The target, a bacterial tRNA-binding protein: MASIDDFQALDIRAGTITASKDFPEAVKPAYQLWIDFGEALGQKKSSAQLTDLYTKEELIGKQVLAVVNFPDRQIAGFRSEVLVLGLYSENGVVLIQPDKQIYNGSKLG

The starting binder, a nanobody numbered sequentially along its chain: QVQLAESGGGLVQAGGSLRLSCAASGRTSSIFFMGWFRQAPGKERDFVAGINILEGSTYYADSVKGRFTITRDNYKNTLYLQMDSLKPEDTAVYYCKGLYQDESLGRELQVWGQGTLVTVSS

The two are predicted to dock like this:
Amino acid sequence: MASIDDFQALDIRAGTITASKDFPEAVKPAYQLWIDFGEALGQKKSSAQLTDLYTKEELIGKQVLAVVNFPDRQIAGFRSEVLVLGLYSENGVVLIQPDKQIYNGSKLG
Amino acid sequence: QVQLAESGGGLVQAGGSLRLSCAASGRTSSIFFMGWFRQAPGKERDFVAGINILEGSTYYADSVKGRFTITRDNYKNTLYLQMDSLKPEDTAVYYCKGLYQDESLGRELQVWGQGTLVTVSS
Repeated sequence: MASIDDFQALDIRAGTITASKDFPEAVKPAYQLWIDFGEALGQKKSSAQLTDLYTKEELIGKQVLAVVNFPDRQIAGFRSEVLVLGLYSENGVVLIQPDKQIYNGSKLG
Repeated sequence: QVQLAESGGGLVQAGGSLRLSCAASGRTSSIFFMGWFRQAPGKERDFVAGINILEGSTYYADSVKGRFTITRDNYKNTLYLQMDSLKPEDTAVYYCKGLYQDESLGRELQVWGQGTLVTVSS
């Protein structure tokens, strides 16, 4: 059973995708993403499995939610710093986004 | 609906400058991100520069940082790309992109202009 303390331990923020690249070295199909989380947190990188439903180009400018307080993961030559949140569907991973535009770095609560 | 129209492309010598314009029309108050992309022959369409409308934050591809400047005139609903110190590798068709919230579909959509050609001669 999860507690409110478990929920509060996760630091989840909104950010804007500013760059995306193919990630051919990844075991599962993925993009490399660069995401602006505002001045305090800055730019962070992520490996995200979004290739089924999104093109690289279409992702630029979209806001996403990501966990920013996990340890970094090294995936081949790429350091993934945040975990972008998505929903599993039978057609691929669907992004979770703020319902309205919000400042980068805004905290989920 | 939102429509975008680019202008300002042309032929320029290496080291020169150009200013591209992208006029937005329609339901422009729902636009939350605008940007420039470019496509050289045989290549994918690559991101050049973008602006977040709410914050005014600007973003640049590494290849253009320090040479290109993106700005927006909110009154005219026009996005600009000032391109300085142009190189032959900047030769491409430049496209304006907007992301906007479509209230009737309840989701965000993207819109593109038709493109404007920039040719940089050596």

The site includes the target's helical Lys56, Glu57 and Glu58, the adjoining stretch from Ile60 to Gln63, strand residues such as Thr18 and Asp36, and a loop from Gln101 to Asn104. The binder's framework and CDR3 cover the helix and the Ile60 stretch, CDR1 reaches Gly61 and Gln101, and CDR2 meets Thr18, Asp36 and the loop.

All structures and binding changes here are computed rather than measured. Each step makes one or two swaps in the working design, the best binder so far.

We begin with Y59E in CDR2, which seems highly unfavorable to predicted binding. The binder's Tyr59 rests against target Thr18 and Asp36 and hydrogen bonds to Asp36 and Asn104. The variant has no reliable pose, but glutamate plausibly suffers both from losing the ring and from facing another acid.

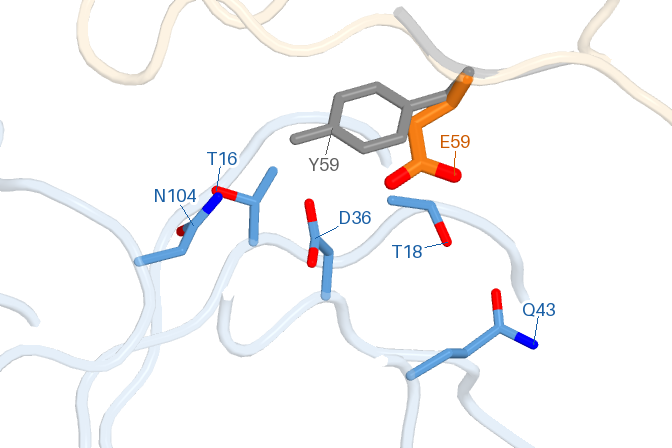
Y59E overlaid on the earlier pose, with the old side chain gray, the new one orange, and target residues including Thr18, Asp36 and Asn104 blue. The close-ups each come from a single predicted structure, whose polar contacts are dashed; only those that persist from model to model count as bonds in the text.

Versus the working design, S57K in CDR2 is predicted to bind better. Serine hardly reaches target Asp36, whereas the longer lysine lies against it and forms a salt bridge. The binder's Glu55 also stops crowding that acid, though it loses packing on target Asn104. Better charge pairing probably explains the gain, and the swap is kept.

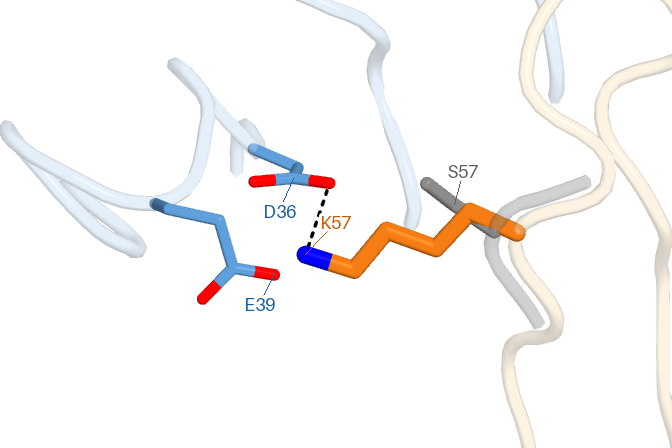
S57K beside target Asp36 and Glu39.

Once Q110R is made in CDR3, the binder is expected to grip much more loosely. Arginine keeps glutamine's packing on target Glu58 and adds a salt bridge, while the binder's Lys97 loses a hydrogen bond to that residue's backbone. This trade does not readily explain so large a drop.

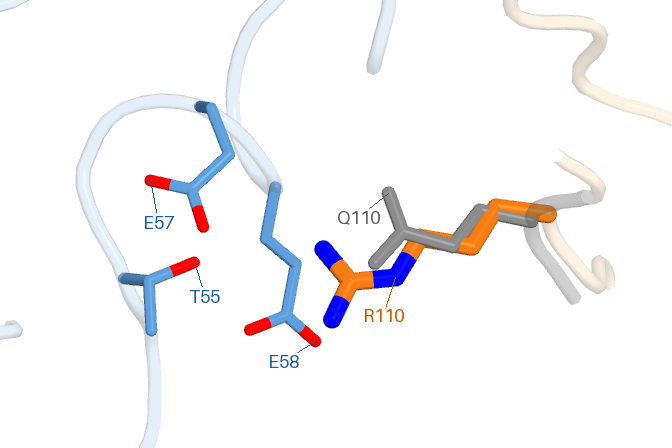
Q110R near target Thr55, Glu57 and Glu58.

Y59S with L99R appears strongly unfavorable to modelled binding. Serine removes the ring that covers target Thr18 and Asp36, and arginine replaces a CDR3 leucine lying against target Gly61 and Lys62. No dependable pose emerges, and the two effects cannot be separated.

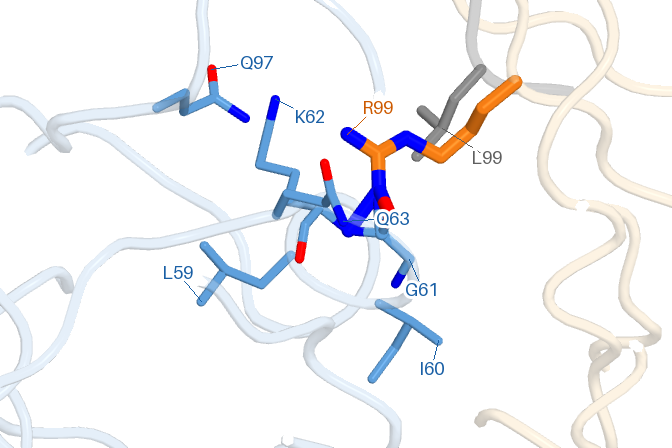
L99R with target Ile60, Gly61, Lys62 and their neighbors.

Compared with the working design, N52H in CDR2 is predicted to bind about equally well. Asparagine only grazes target Thr16, Gln101 and Asn104, while histidine hydrogen bonds to target Gln63. The new bond brings no evident benefit, so asparagine stays.

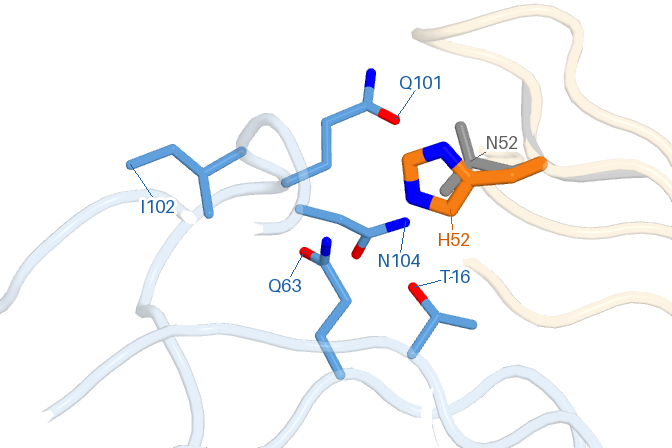
N52H among target Thr16, Gln63 and Asn104.

With Y59A in place, the predicted grip is far looser. Alanine offers neither the ring nor the hydroxyl that tyrosine presents to target Thr18, Asp36 and Asn104, and the pose becomes uncertain. Since alanine is uncharged, losing tyrosine appears costly even without repulsion.

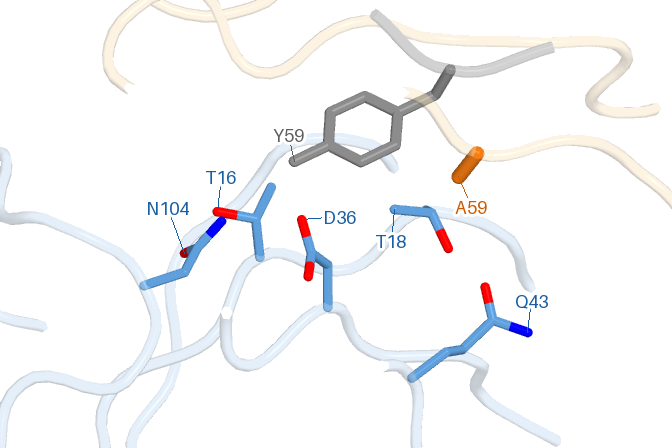
Y59A facing target Thr18, Asp36 and Asn104.

The CDR3 swap E108T seems unfavorable to computed binding. Glutamate forms a salt bridge with target Lys62 and a hydrogen bond with target Gln97. Threonine merely brushes both, probably lacking the reach and charge to engage them.

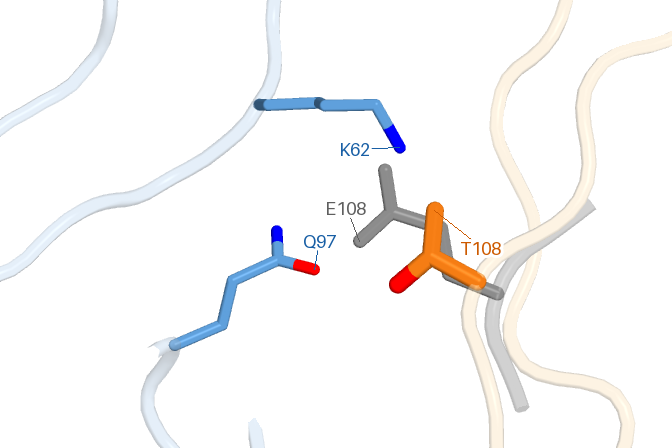
E108T next to target Lys62 and Gln97.

Against the working design, K57F is predicted to bind far worse. Phenylalanine cannot replace lysine's salt bridge to target Asp36, and the binder is no longer placed with confidence. Serine is tolerated here without a bridge, so a bulky nonpolar ring beside the acid may carry its own penalty.

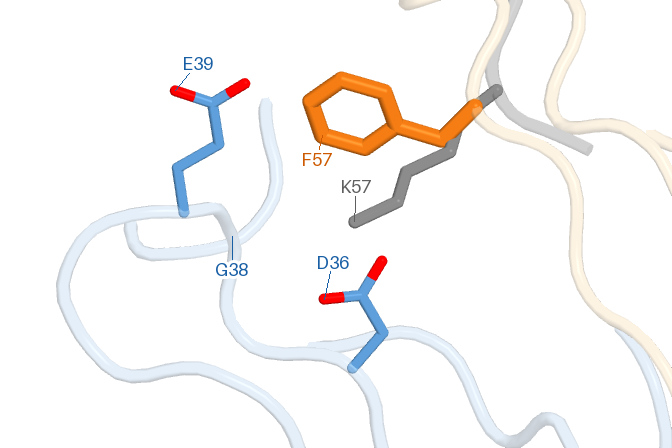
K57F near target Asp36, Gly38 and Glu39.

Once L54V and Y59K are made, the binder is expected to hold on much more weakly. Valine shortens a CDR2 side chain that lies along target Gln101, Ile102 and Tyr103, and lysine replaces the ring over target Thr18 and Asp36. The pose is unreliable. Losing Tyr59 could suffice, judging from earlier steps, so valine's effect remains unknown.

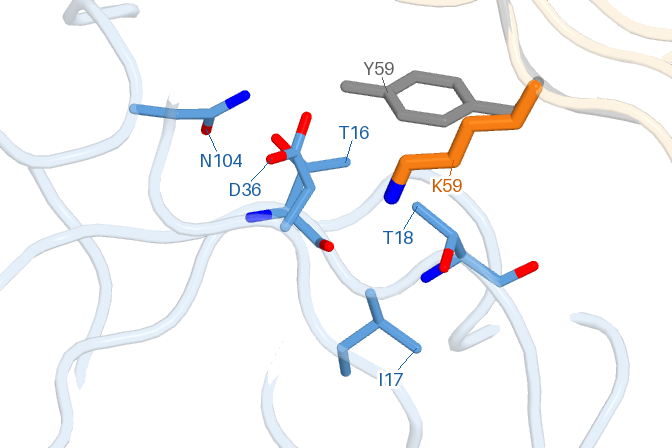
Y59K overlaid on the earlier pose, with target Thr18, Asp36 and Asn104.

It seems that N52Q, placed in the working design, is favorable to predicted binding. Like asparagine, glutamine makes only glancing contact, now with target Thr16, Gln63 and Ile102. The binder's Lys57 loses its packing on target Asp36 but keeps the salt bridge. These contacts do not explain the gain. Gln52 is carried forward with Lys57.

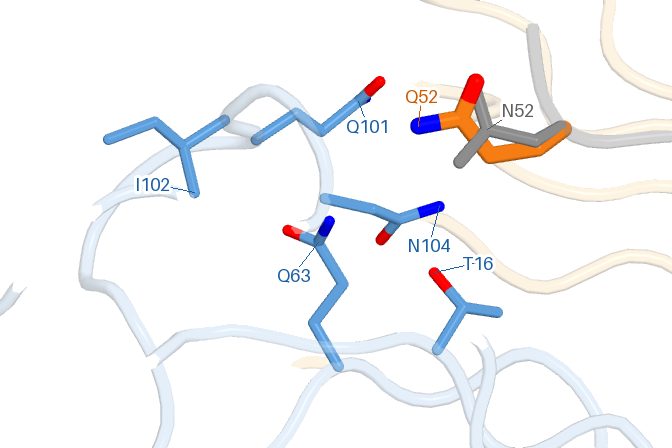
N52Q among target Thr16, Gln63 and Ile102.

Versus this working design, K57S with Q110L is predicted to bind far worse. The first swap gives up the salt bridge to target Asp36, and the second replaces the glutamine resting on target Glu58. No trustworthy pose results. The lost bridge likely contributes, but neither swap is isolated here.

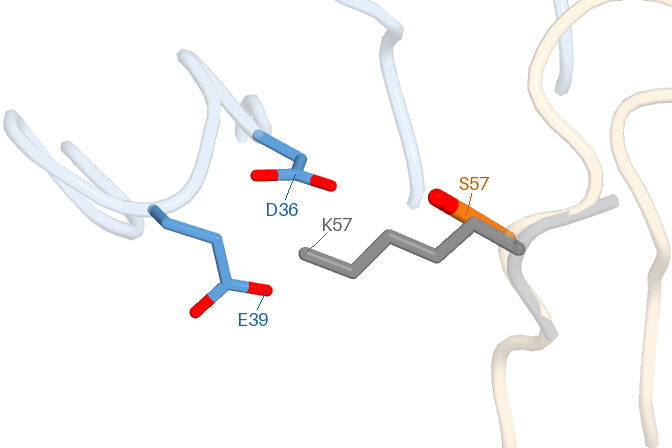
K57S overlaid on the earlier pose, beside target Asp36 and Glu39.

After F33Y in CDR1 and L99Q in CDR3, the binder is expected to grip more tightly. Both positions still lie against target Gly61, but the first lets go of Ile60 and the second of Lys62. Meanwhile binder Glu108 settles against target Lys62, and binder Gln110 hydrogen bonds to the backbone of target Glu58. The benefit may therefore be indirect. Both swaps are kept, and the credit belongs to the pair.

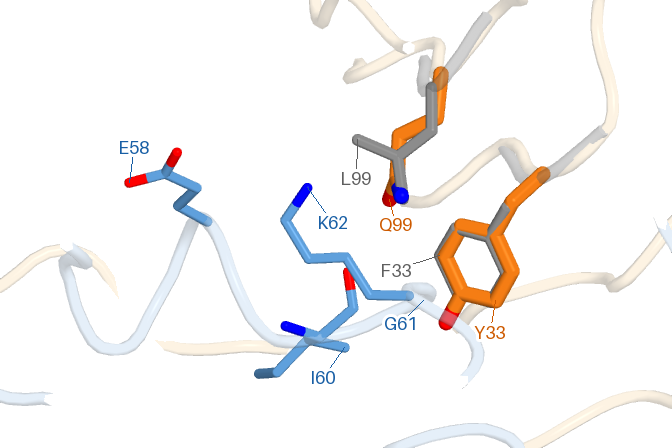
F33Y and L99Q with target Glu58, Ile60, Gly61 and Lys62.

Q99W appears highly unfavorable to modelled binding. Tryptophan trades glutamine's contact with target Gly61 for packing on Ile60 and a hydrogen bond to its backbone. The binder's Lys97 loses its own bond to that backbone, while its Glu108 and Trp112 stop packing against target Lys62 and Glu57, respectively. The large ring seems to gain contacts at its neighbors' expense.

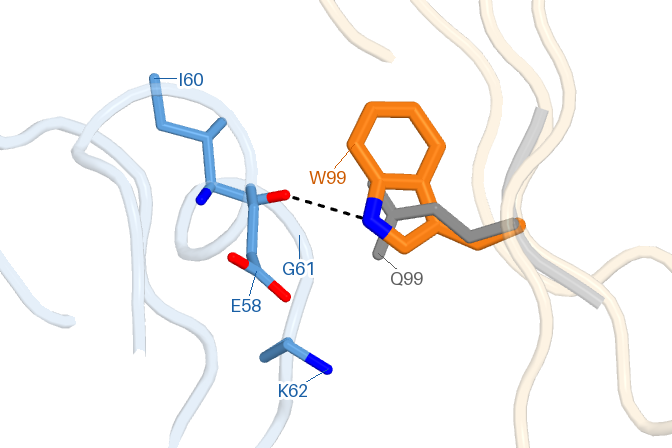
Q99W beside target Ile60, Gly61 and Lys62.

Relative to the working design, F32L in CDR1 with E55H in CDR2 is predicted to bind much worse. Leucine keeps the contact with target Gln101 and adds a backbone hydrogen bond. Histidine still leans on target Tyr103 but loses glutamate's bond to the Asn104 backbone, and binder Lys57 loses its bridge to target Asp36. These polar losses may dominate, though neither swap can be blamed alone.

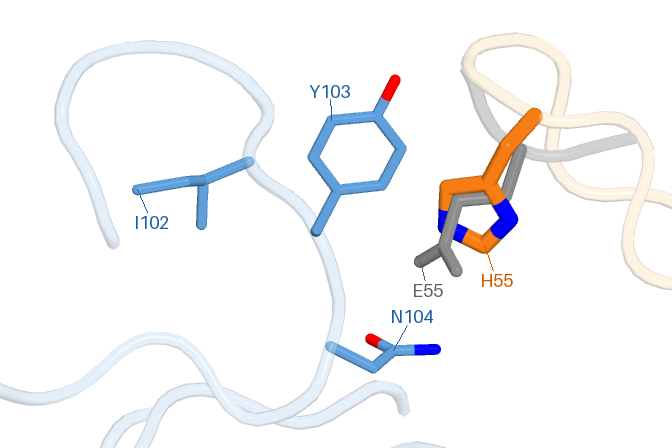
E55H against target Ile102, Tyr103 and Asn104.

Once L54K is made, the predicted grip loosens. Lysine retains leucine's contacts with target Ile102 and Tyr103 but not Gln101. The binder's Glu55 and Tyr59 lose their hydrogen bonds to target Asn104, and new bonds from binder Gln52 to target Thr16 and Asn104 apparently do not compensate.

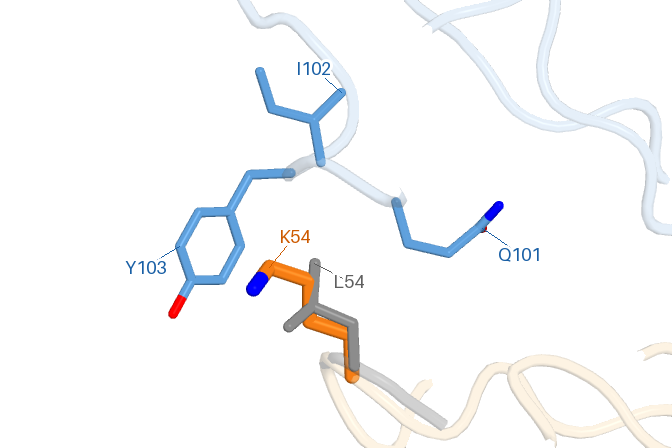
L54K along target Gln101, Ile102 and Tyr103.

E55G with Q99L seems strongly unfavorable to computed binding. Glycine scarcely meets target Tyr103 and loses the bond to the Asn104 backbone. Leucine regains target Lys62, but binder Glu108 and Trp112 lose packing, and binder Gln110 loses its bond to the backbone of target Glu58. Either swap could contribute, and neither is kept.

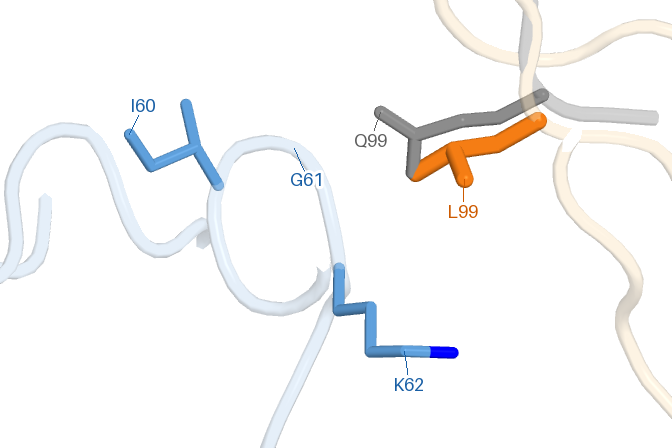
Q99L near target Ile60, Gly61 and Lys62.

The best design overall carries F33Y, N52Q, S57K and L99Q. Its interface is modelled with confidence, and it is predicted to bind far better than the starting nanobody.

Its sequence: QVQLAESGGGLVQAGGSLRLSCAASGRTSSIFYMGWFRQAPGKERDFVAGIQILEGKTYYADSVKGRFTITRDNYKNTLYLQMDSLKPEDTAVYYCKGQYQDESLGRELQVWGQGTLVTVSS

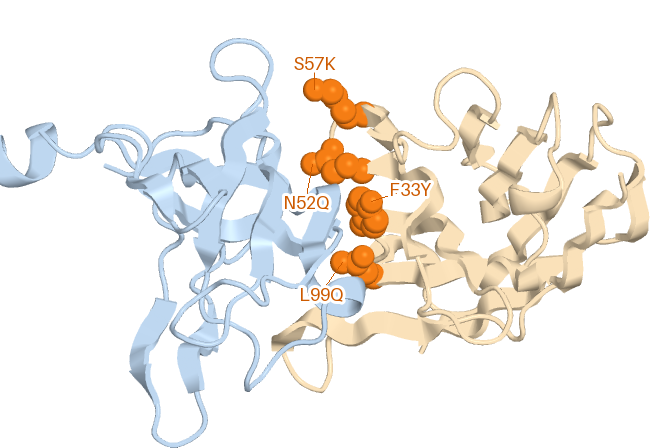
The final complex, with the target pale blue, the binder pale orange, and side chains that differ from the start as orange spheres.

The predictions favor a CDR2 fitted to target Asp36 and the nearby loop. On the binder, that means tyrosine at 59 for packing and hydrogen bonding, lysine at 57 for the salt bridge, and leucine at 54 along the loop. Glutamine is preferred at 52, for unclear reasons. Glutamate at 55 looks worth keeping, although it is only replaced in paired swaps.

Across the rest of the site, they favor binder Glu108 opposite target Lys62, the binder's Tyr33 and Gln99 together over target Gly61, and its Lys97 and Gln110 bonded to the target's backbone. The framework's Phe37, Phe47 and Trp112 cover target Glu57 and Ile60, though no step swaps them.

The changes to avoid in the binder are replacing Tyr59, putting a bulky ring at 57 or 99, placing a positive charge at 54 or 110, and removing the acid at 108. A new salt bridge or hydrogen bond does not ensure better predicted binding, so weigh each one against what its neighbors lose.